The site on this SPOR domain-containing protein poses a mixed chemical problem. A strand edge offers backbone hydrogen bonds, while the neighboring helices set leucine, phenylalanine and an exposed glycine among glutamine, glutamate and arginine side chains. A binder, here a nanobody, has to cover the nonpolar surface without leaving those polar groups short of partners.

Target sequence: MEPVKVAASGPASKWLKEDQLLAWPAKGYTLQLLGARSEQSVAQFMAGLNNRDKLYYFRTVYKGAPWHVVVYGQYSDRTAANRAVSTLPEELKRLKPWARSIRGVQLDIKKK

Starting nanobody: QVQLVESGGGLVQPGGSLRLSCAASGFTEDIILQSWVRQAPGEGFEWVSSISLSGNTTDGDSAKGRFTTSRDDAKNTLYLQMSNLQPEDTGVYYCATLFAGRGGEIESSWGQGTQVTVSS

In silico complex, binder last:
């Protein structure tokens, strides 16, 4: 068994919820809110919100470089995820969220 | 292109007060959050407070009870009122704006910062 890589400490590391995301049913859906090249941008985003209960941050790699992603909520299917967009606070709607499979999220987490 | 210019820093004795300003120009409708962030010598960045477009503020632990963030929309200016300053508050204070870019990528613009020094 290979050891699990320990994520490097960074400005948003306290917000990581990769273990929770990996435990979700792969056939489910979430809403992707944002991506960022900078972990500092994620830290600014997460710290600046009043309520983070449904926010899940994970790290991945995109085109050979670190990539940072925040997703919102857990849904049984794409239709449920899409309906949830209309109920989001305006700040989150402005990010133009899109429904993303949990399998896709889990594969991205494992790329590192 | 968004430009952010901080001002109002300076030298103050412990217990003193300062009001920082951040003049913004060139911003677009894509703004998500505006924030104050500080950096003490030899340390990483510490989030101080944020204000949303709807005017809701969120304060970091170091700011609660001492610092108040506000915005004047007519002047496109963000403010940080600091009171009861202590030497631990010494650092460079930055105004930072998060905005949505292409393809759902978020980006931030930062000013050059204003120095706050609390020393007897």

All structures and binding effects here are computed rather than measured, and may be mistaken. Numbering is sequential along each chain and follows no antibody scheme.

In the starting model, CDR3 pairs with the target strand at Gly35, CDR1 meets target Phe45, Gly48, Arg94 and Leu95, and CDR2 reaches target Gly48 and Glu91. Each variant is made from the running best and compared with it, beginning with this design.

## Variant 1: I106M

The CDR3 swap I106M is computed to be strongly unfavorable. Ile106 rests against target Leu34, Ala36 and Ser41 while its backbone hydrogen-bonds to that of target Gly35. With methionine, the complex cannot be modelled reliably. The longer, unbranched side chain may fit poorly beside the paired backbones, but there are no new contacts to confirm this.

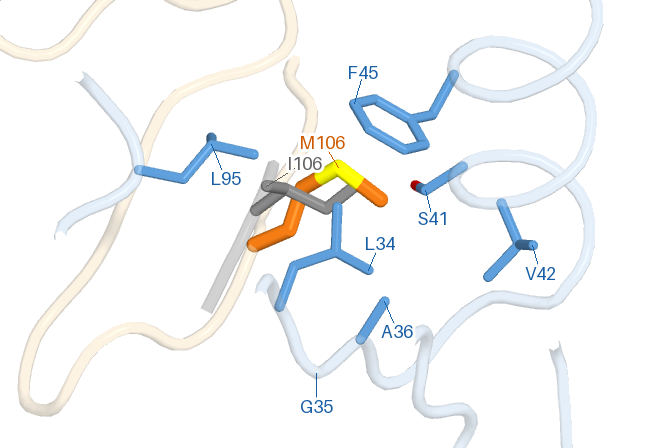
I106M beside target Leu34, Gly35, Ala36 and Ser41, with the old side chain gray, the new one orange and target residues blue. Dashes in these pictures mark polar contacts in a single prediction; the description keeps to bonds found in a majority of the models.

## Variant 2: E105I

One position earlier in CDR3, E105I is expected to hurt. Glu105 lies against target Arg37 and Trp67 and forms a salt bridge with the arginine; isoleucine keeps only the tryptophan contact. Binder Glu107 takes over the salt bridge, but Ile32 loses target Arg94, and Ser52 and Ser54 lose contacts with target Glu91. The replacement bridge apparently does not make up for these losses.

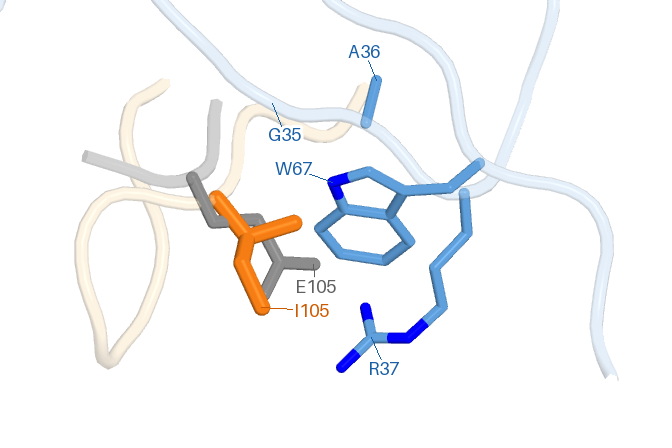
E105I with target Arg37 and Trp67.

## Variant 3: T58G

T58G, in CDR2, is computed to be about neutral. Thr58 touches target Gly48 and hydrogen-bonds to its backbone, whereas glycine makes no lasting contact. Binder Ser50 picks up a hydrogen bond to the same backbone, which may compensate. The starting design remains the running best.

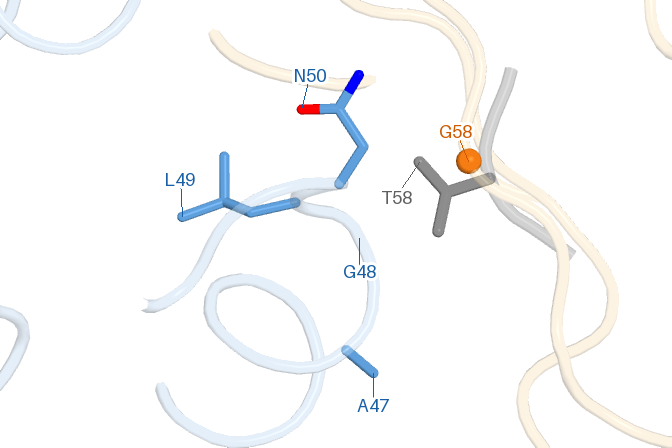
T58G near target Gly48 and Asn50.

## Variant 4: I106V

Shortening CDR3 residue 106 with I106V is expected to help. Valine keeps the contact with target Leu34 and the backbone bond to Gly35, but no longer reaches Ala36 or Ser41. Elsewhere, binder Ser35 gains a hydrogen bond to target Gln44, and framework Trp47 trades target Gly48 for Gln40 and Ala43.

Like isoleucine, valine is beta-branched and suits an extended backbone. Being one carbon smaller, it may let the nanobody settle better against the helix. This variant becomes the running best.

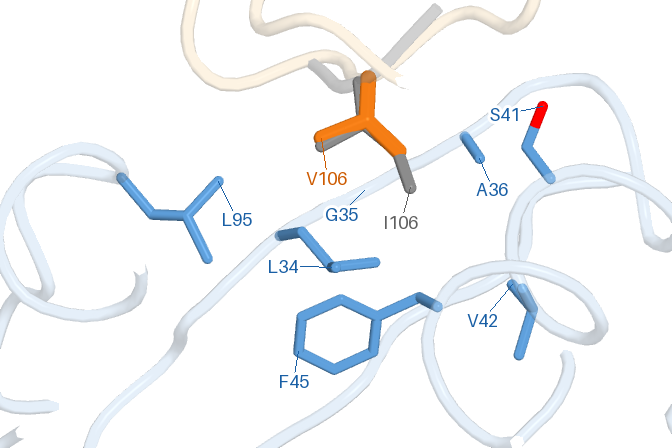
I106V among target Leu34, Gly35, Ala36 and Ser41.

## Variant 5: S108D

S108D adds a charge to CDR3 and is expected to hurt badly. In the running best, Ser108 hydrogen-bonds to target Gln44; aspartate instead touches and bonds to target Ser41. Binder Leu98 also loses Gln44, and framework Phe45 and Trp47 lose target Gln40 and Ala43, respectively. A carboxylate is costly to strip of water and cannot donate a hydrogen bond as serine can, which may unsettle this face of the helix.

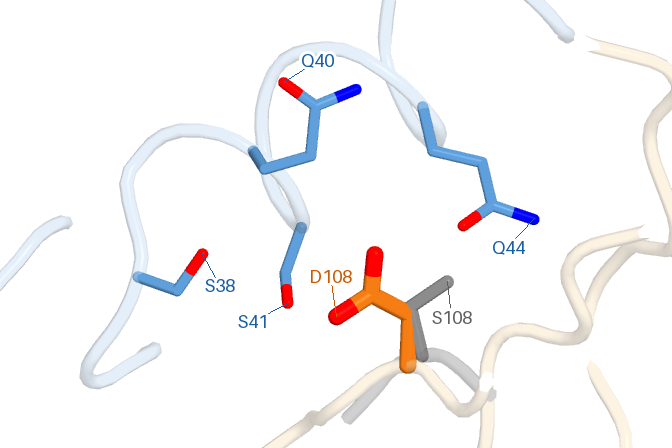
S108D with target Gln40, Ser41 and Gln44.

## Variant 6: V106D

Back at the strand pairing, V106D is computed to be highly unfavorable. Val106 supplies a nonpolar contact with target Leu34 next to its backbone bond with Gly35, and the aspartate variant yields no trustworthy binding arrangement. Burying a charge beside leucine is a plausible cause, as is aspartate's low preference for strands.

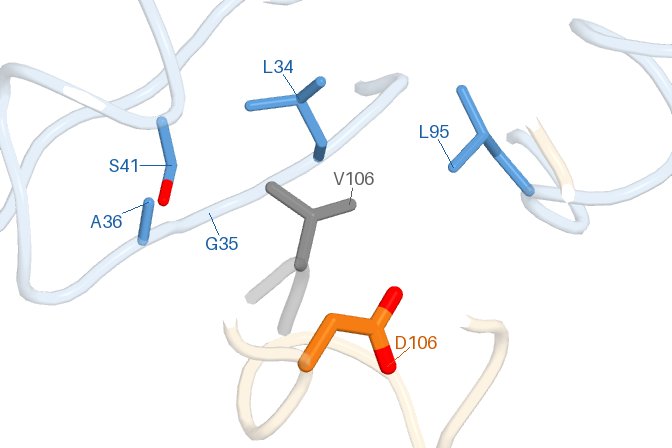
V106D laid onto the earlier design's pose, near target Leu34 and Gly35.

## Variant 7: L33Y

In CDR1, L33Y is expected to hurt considerably. Binder Leu33 sits against target Phe45 and Gly48, while tyrosine keeps Gly48 and exchanges Phe45 for Glu91. Binder Ser50 loses target Gly48, Trp47 loses target Gln40, and Ser108 moves its hydrogen bond from target Gln44 to Ser41. The ring may be too large for this space and so displace its neighbors.

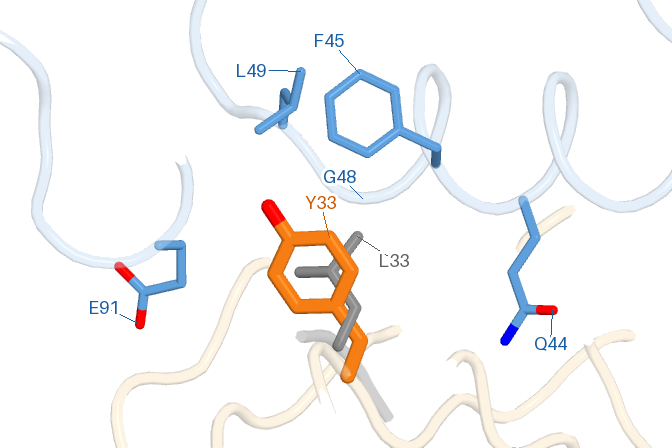
L33Y with target Phe45, Gly48 and Glu91.

## Variant 8: D30G

Removing a CDR1 side chain with D30G is expected to make little difference. Aspartate and glycine both only graze target Arg94. The backbone of binder Ile31 gains a hydrogen bond to that arginine and Leu53 reaches target Glu90 and Glu91, while Trp47 loses target Gln40. These shifts bring no clear predicted benefit, and the swap is not kept.

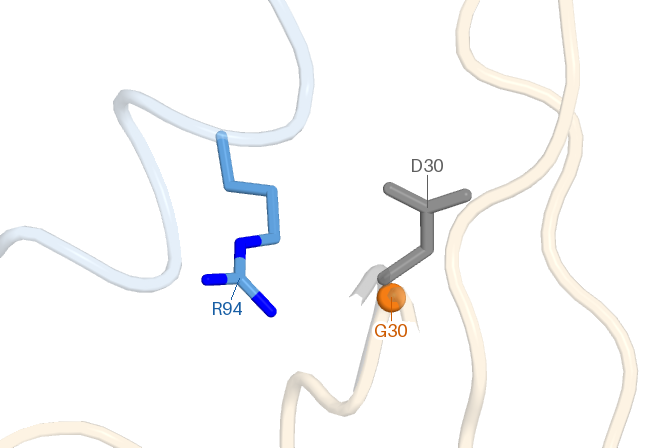
D30G beside target Arg94.

## Variant 9: D30S

D30S, at the same position, is computed to be roughly neutral. Serine, like aspartate, stays at the fringe of target Arg94. Binder Trp47 loses target Gln40 and Ser52 loses its hydrogen bond to target Glu91, with little apparent cost. Together with D30G, this suggests that the charge of Asp30 contributes little despite the nearby arginine.

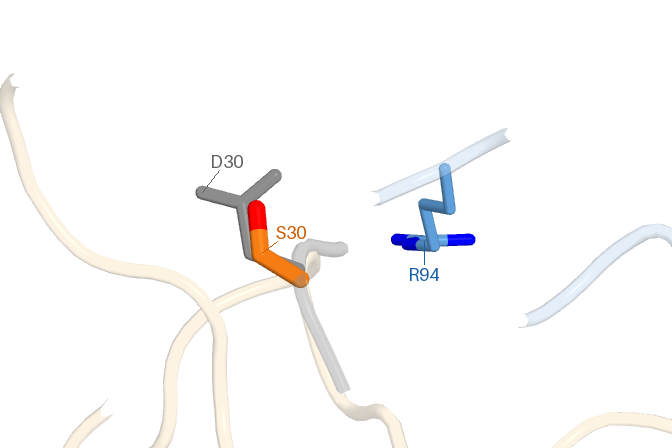
D30S beside target Arg94.

## Variant 10: E29P

The CDR1 swap E29P is computed to be strongly unfavorable. Neither Glu29 in the running best nor the proline holds a steady contact with the target, so direct contacts do not explain the result. Farther away, binder Trp47 leaves target Gln40, Ala43 and Gln44 for Gly48, and Ser108 gains a hydrogen bond to target Ser41. Proline restricts the backbone and may reshape the loop enough to shift the whole nanobody.

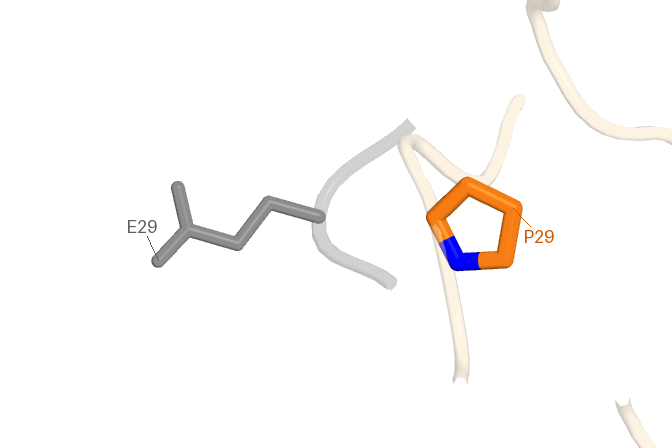
E29P with the old binder laid onto the new pose and no target residue close enough to draw.

## Variant 11: S52T

S52T adds a methyl group in CDR2 and is computed to be favorable. Ser52 touches and hydrogen-bonds to target Glu91; threonine keeps the contact without the bond. Binder Leu33 moves from target Phe45 to Gln44, and framework Phe45 and Trp47 both leave target Gln40.

The contacts offer no clear reason for the gain, though the branched side chain might steady the loop. S52T joins I106V in the running best.

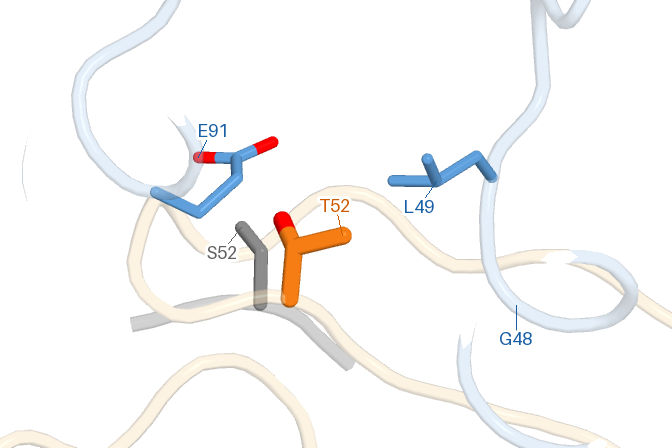
S52T with target Gly48, Leu49 and Glu91.

## Variant 12: T52P

Changing the same residue again, T52P is expected to hurt. Proline touches target Glu91 as threonine does. Binder Ile31 even gains a backbone bond to target Arg94, Leu33 regains target Phe45, and Leu53 reaches target Glu90. Added contacts do not account for a setback, so the cost may lie within CDR2, where proline lacks the hydroxyl and backbone NH that serine and threonine share.

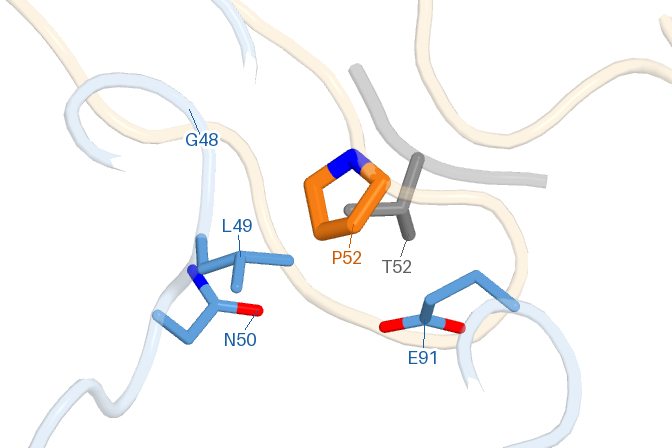
T52P near target Gly48, Asn50 and Glu91.

## Variant 13: L33S

L33S shrinks a CDR1 side chain and is computed to be very unfavorable. Binder Leu33 covers target Gln44 and Gly48, whereas serine scarcely reaches Gln44. Neighboring Ile32 loses target Phe45 and Arg94, and binder Ser35 loses its hydrogen bond to Gln44. Since tyrosine also fares poorly, the position seems to need a medium-sized nonpolar side chain.

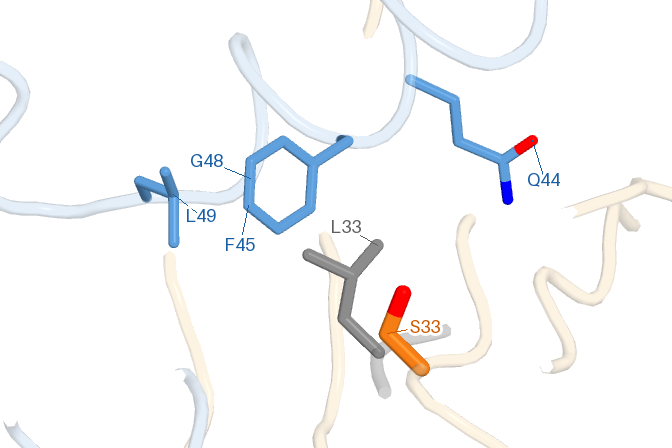
L33S with target Gln44, Phe45 and Gly48.

## Variant 14: T97I

Near the base of CDR3, T97I is computed to be unfavorable. Both residues only brush target Gln44. Binder Leu33 shifts from target Gln44 to Phe45, and Ser54 loses its hydrogen bond to target Glu91. The effect is probably indirect, perhaps through a change in how the loops sit against each other.

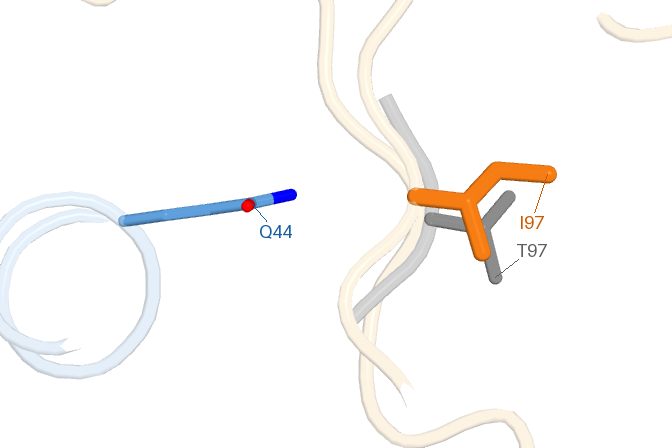
T97I beside target Gln44.

## Variant 15: S35E

S35E, at the end of CDR1, is expected to hurt severely. Binder Ser35 fits against target Gln44 and hydrogen-bonds to it, but with glutamate no dependable model of the complex emerges. A longer, charged side chain probably finds neither room nor a countercharge here.

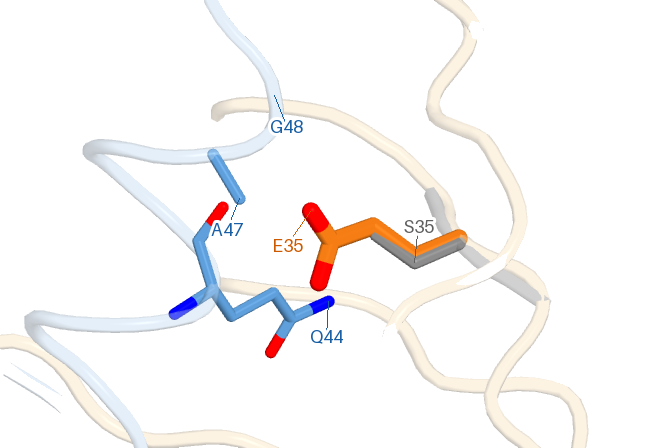
S35E laid onto the earlier design's pose, near target Gln44, Ala47 and Gly48.

## Variant 16: L53F

Placing an aromatic ring in CDR2 with L53F is expected to help. Leu53 lies against target Glu91 and Arg94, and phenylalanine extends that coverage to Glu90. Binder Thr52 and Asn56 gain hydrogen bonds to target Glu91, and the Ile31 backbone gains one to target Arg94.

Charged side chains have nonpolar stems, and a flat ring may rest across these while leaving the tips free for polar partners. L53F is carried forward with S52T and I106V.

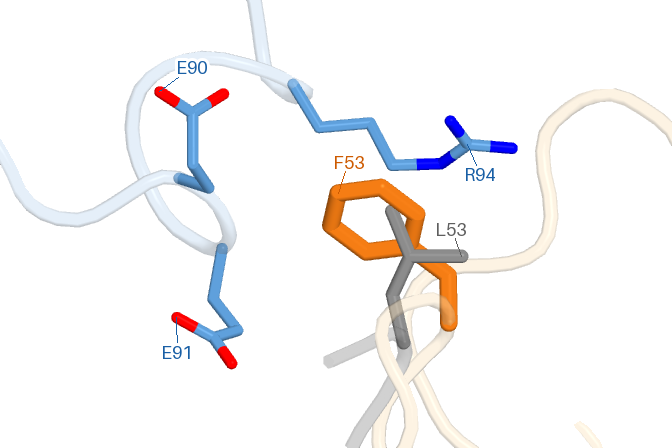
L53F with target Glu90, Glu91 and Arg94.

## Variant 17: G104T

The CDR3 swap G104T is computed to be essentially neutral. Threonine preserves the backbone hydrogen bond that glycine makes with target Gly35, although binder Ile32 loses target Phe45. A contact made through the main chain can evidently survive this added side chain. The running best keeps glycine.

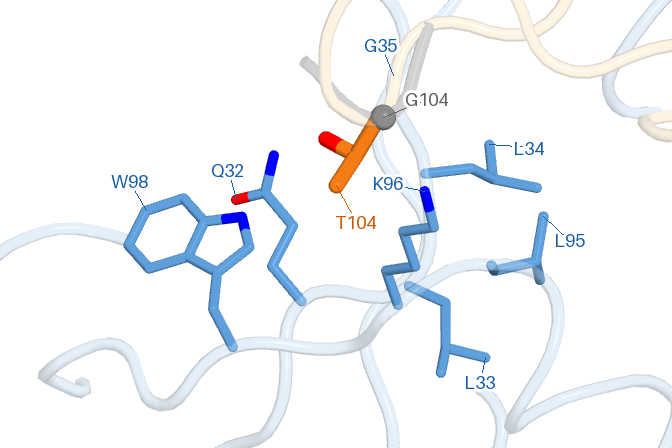
G104T near target Leu34, Gly35 and Trp98.

## Variant 18: S35L

In CDR1, S35L is computed to be strongly unfavorable. Leucine still touches target Gln44 but cannot make serine's hydrogen bond. Binder Trp110 gains contact with that glutamine, Leu33 leaves it for target Phe45, and Ile32 loses target Phase45 and Arg94. With both glutamate and leucine faring badly, small size and a hydroxyl are the likely assets at binder position 35.

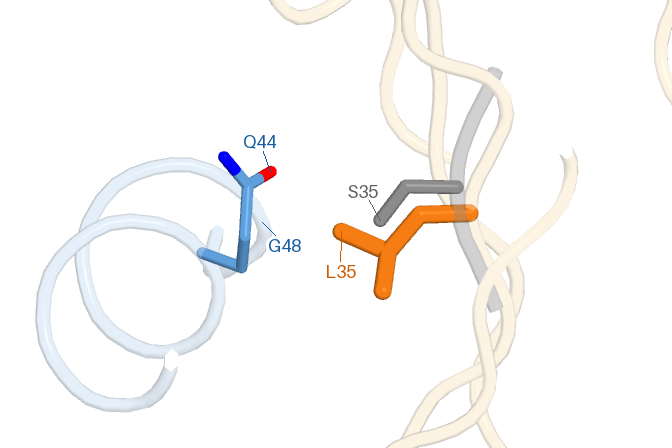
S35L with target Gln44 and Gly48.

## Variant 19: T28G

T28G, early in CDR1, is expected to leave binding about the same. Neither threonine nor glycine keeps a contact with the target, and the rest of the interface is unchanged. The swap is not carried forward.

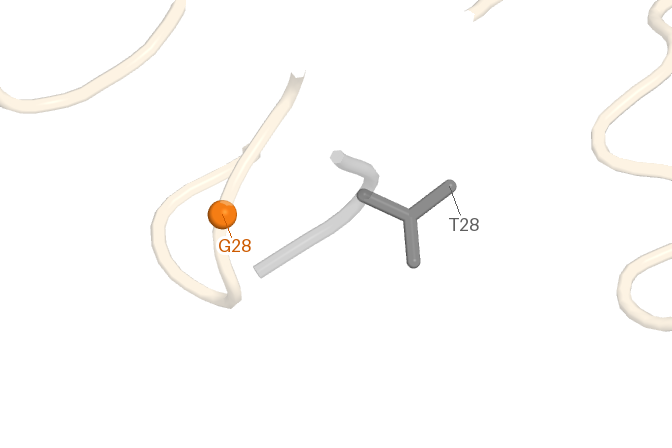
T28G with the old binder laid onto the new pose and no target residue near enough to draw.

## The resulting design

The best design overall is S52T/L53F/I106V, which is computed to be far more favorable than the start.

Final nanobody: QVQLVESGGGLVQPGGSLRLSCAASGFTEDIILQSWVRQAPGEGFEWVSSITFSGNTTDGDSAKGRFTTSRDDAKNTLYLQMSNLQPEDTGVYYCATLFAGRGGEVESSWGQGTQVTVSS

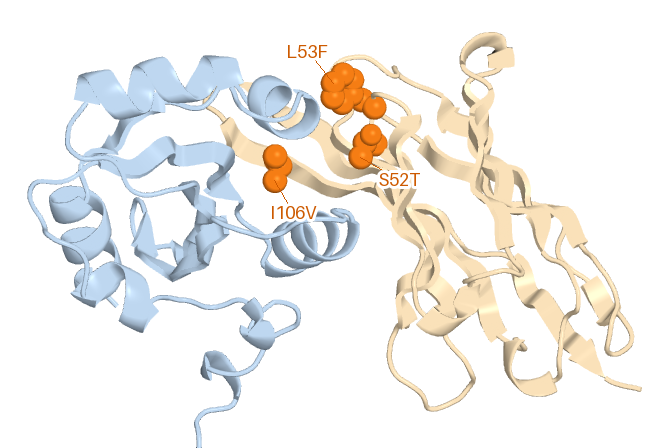
The whole final complex, with the target pale blue, the binder pale orange and the side chains changed by S52T/L53F/I106V as orange spheres.

## What this target wants

At the strand edge, the predictions favor backbone pairing of binder positions 104 and 106 with target Gly35. Position 106 does best with a compact, branched, nonpolar side chain against target Leu34: valine ahead of isoleucine, with methionine and aspartate far behind. Between them, binder Glu105 suits target Arg37 and Trp67.

Along the helix carrying target Gln44, the models favor small hydrogen-bonding serines at binder positions 35 and 108 and a leucine at 33. Binder Ile32, Trp47, Leu98 and Trp110 add nonpolar contact, though no swap tests them. Around target Glu90, Glu91 and Arg94, the preference is for phenylalanine at binder position 53 and threonine at 52, with Thr52, Ser54 and Asn56 hydrogen-bonding to Glu91.

The swaps tried at binder positions 28, 30, 58 and 104 are tolerated without predicted gain. The predictions argue against acidic residues at 35, 106 and 108, added bulk at 35, a much larger or smaller residue at 33, isoleucine at 97 or 105, and proline at 29 or 52.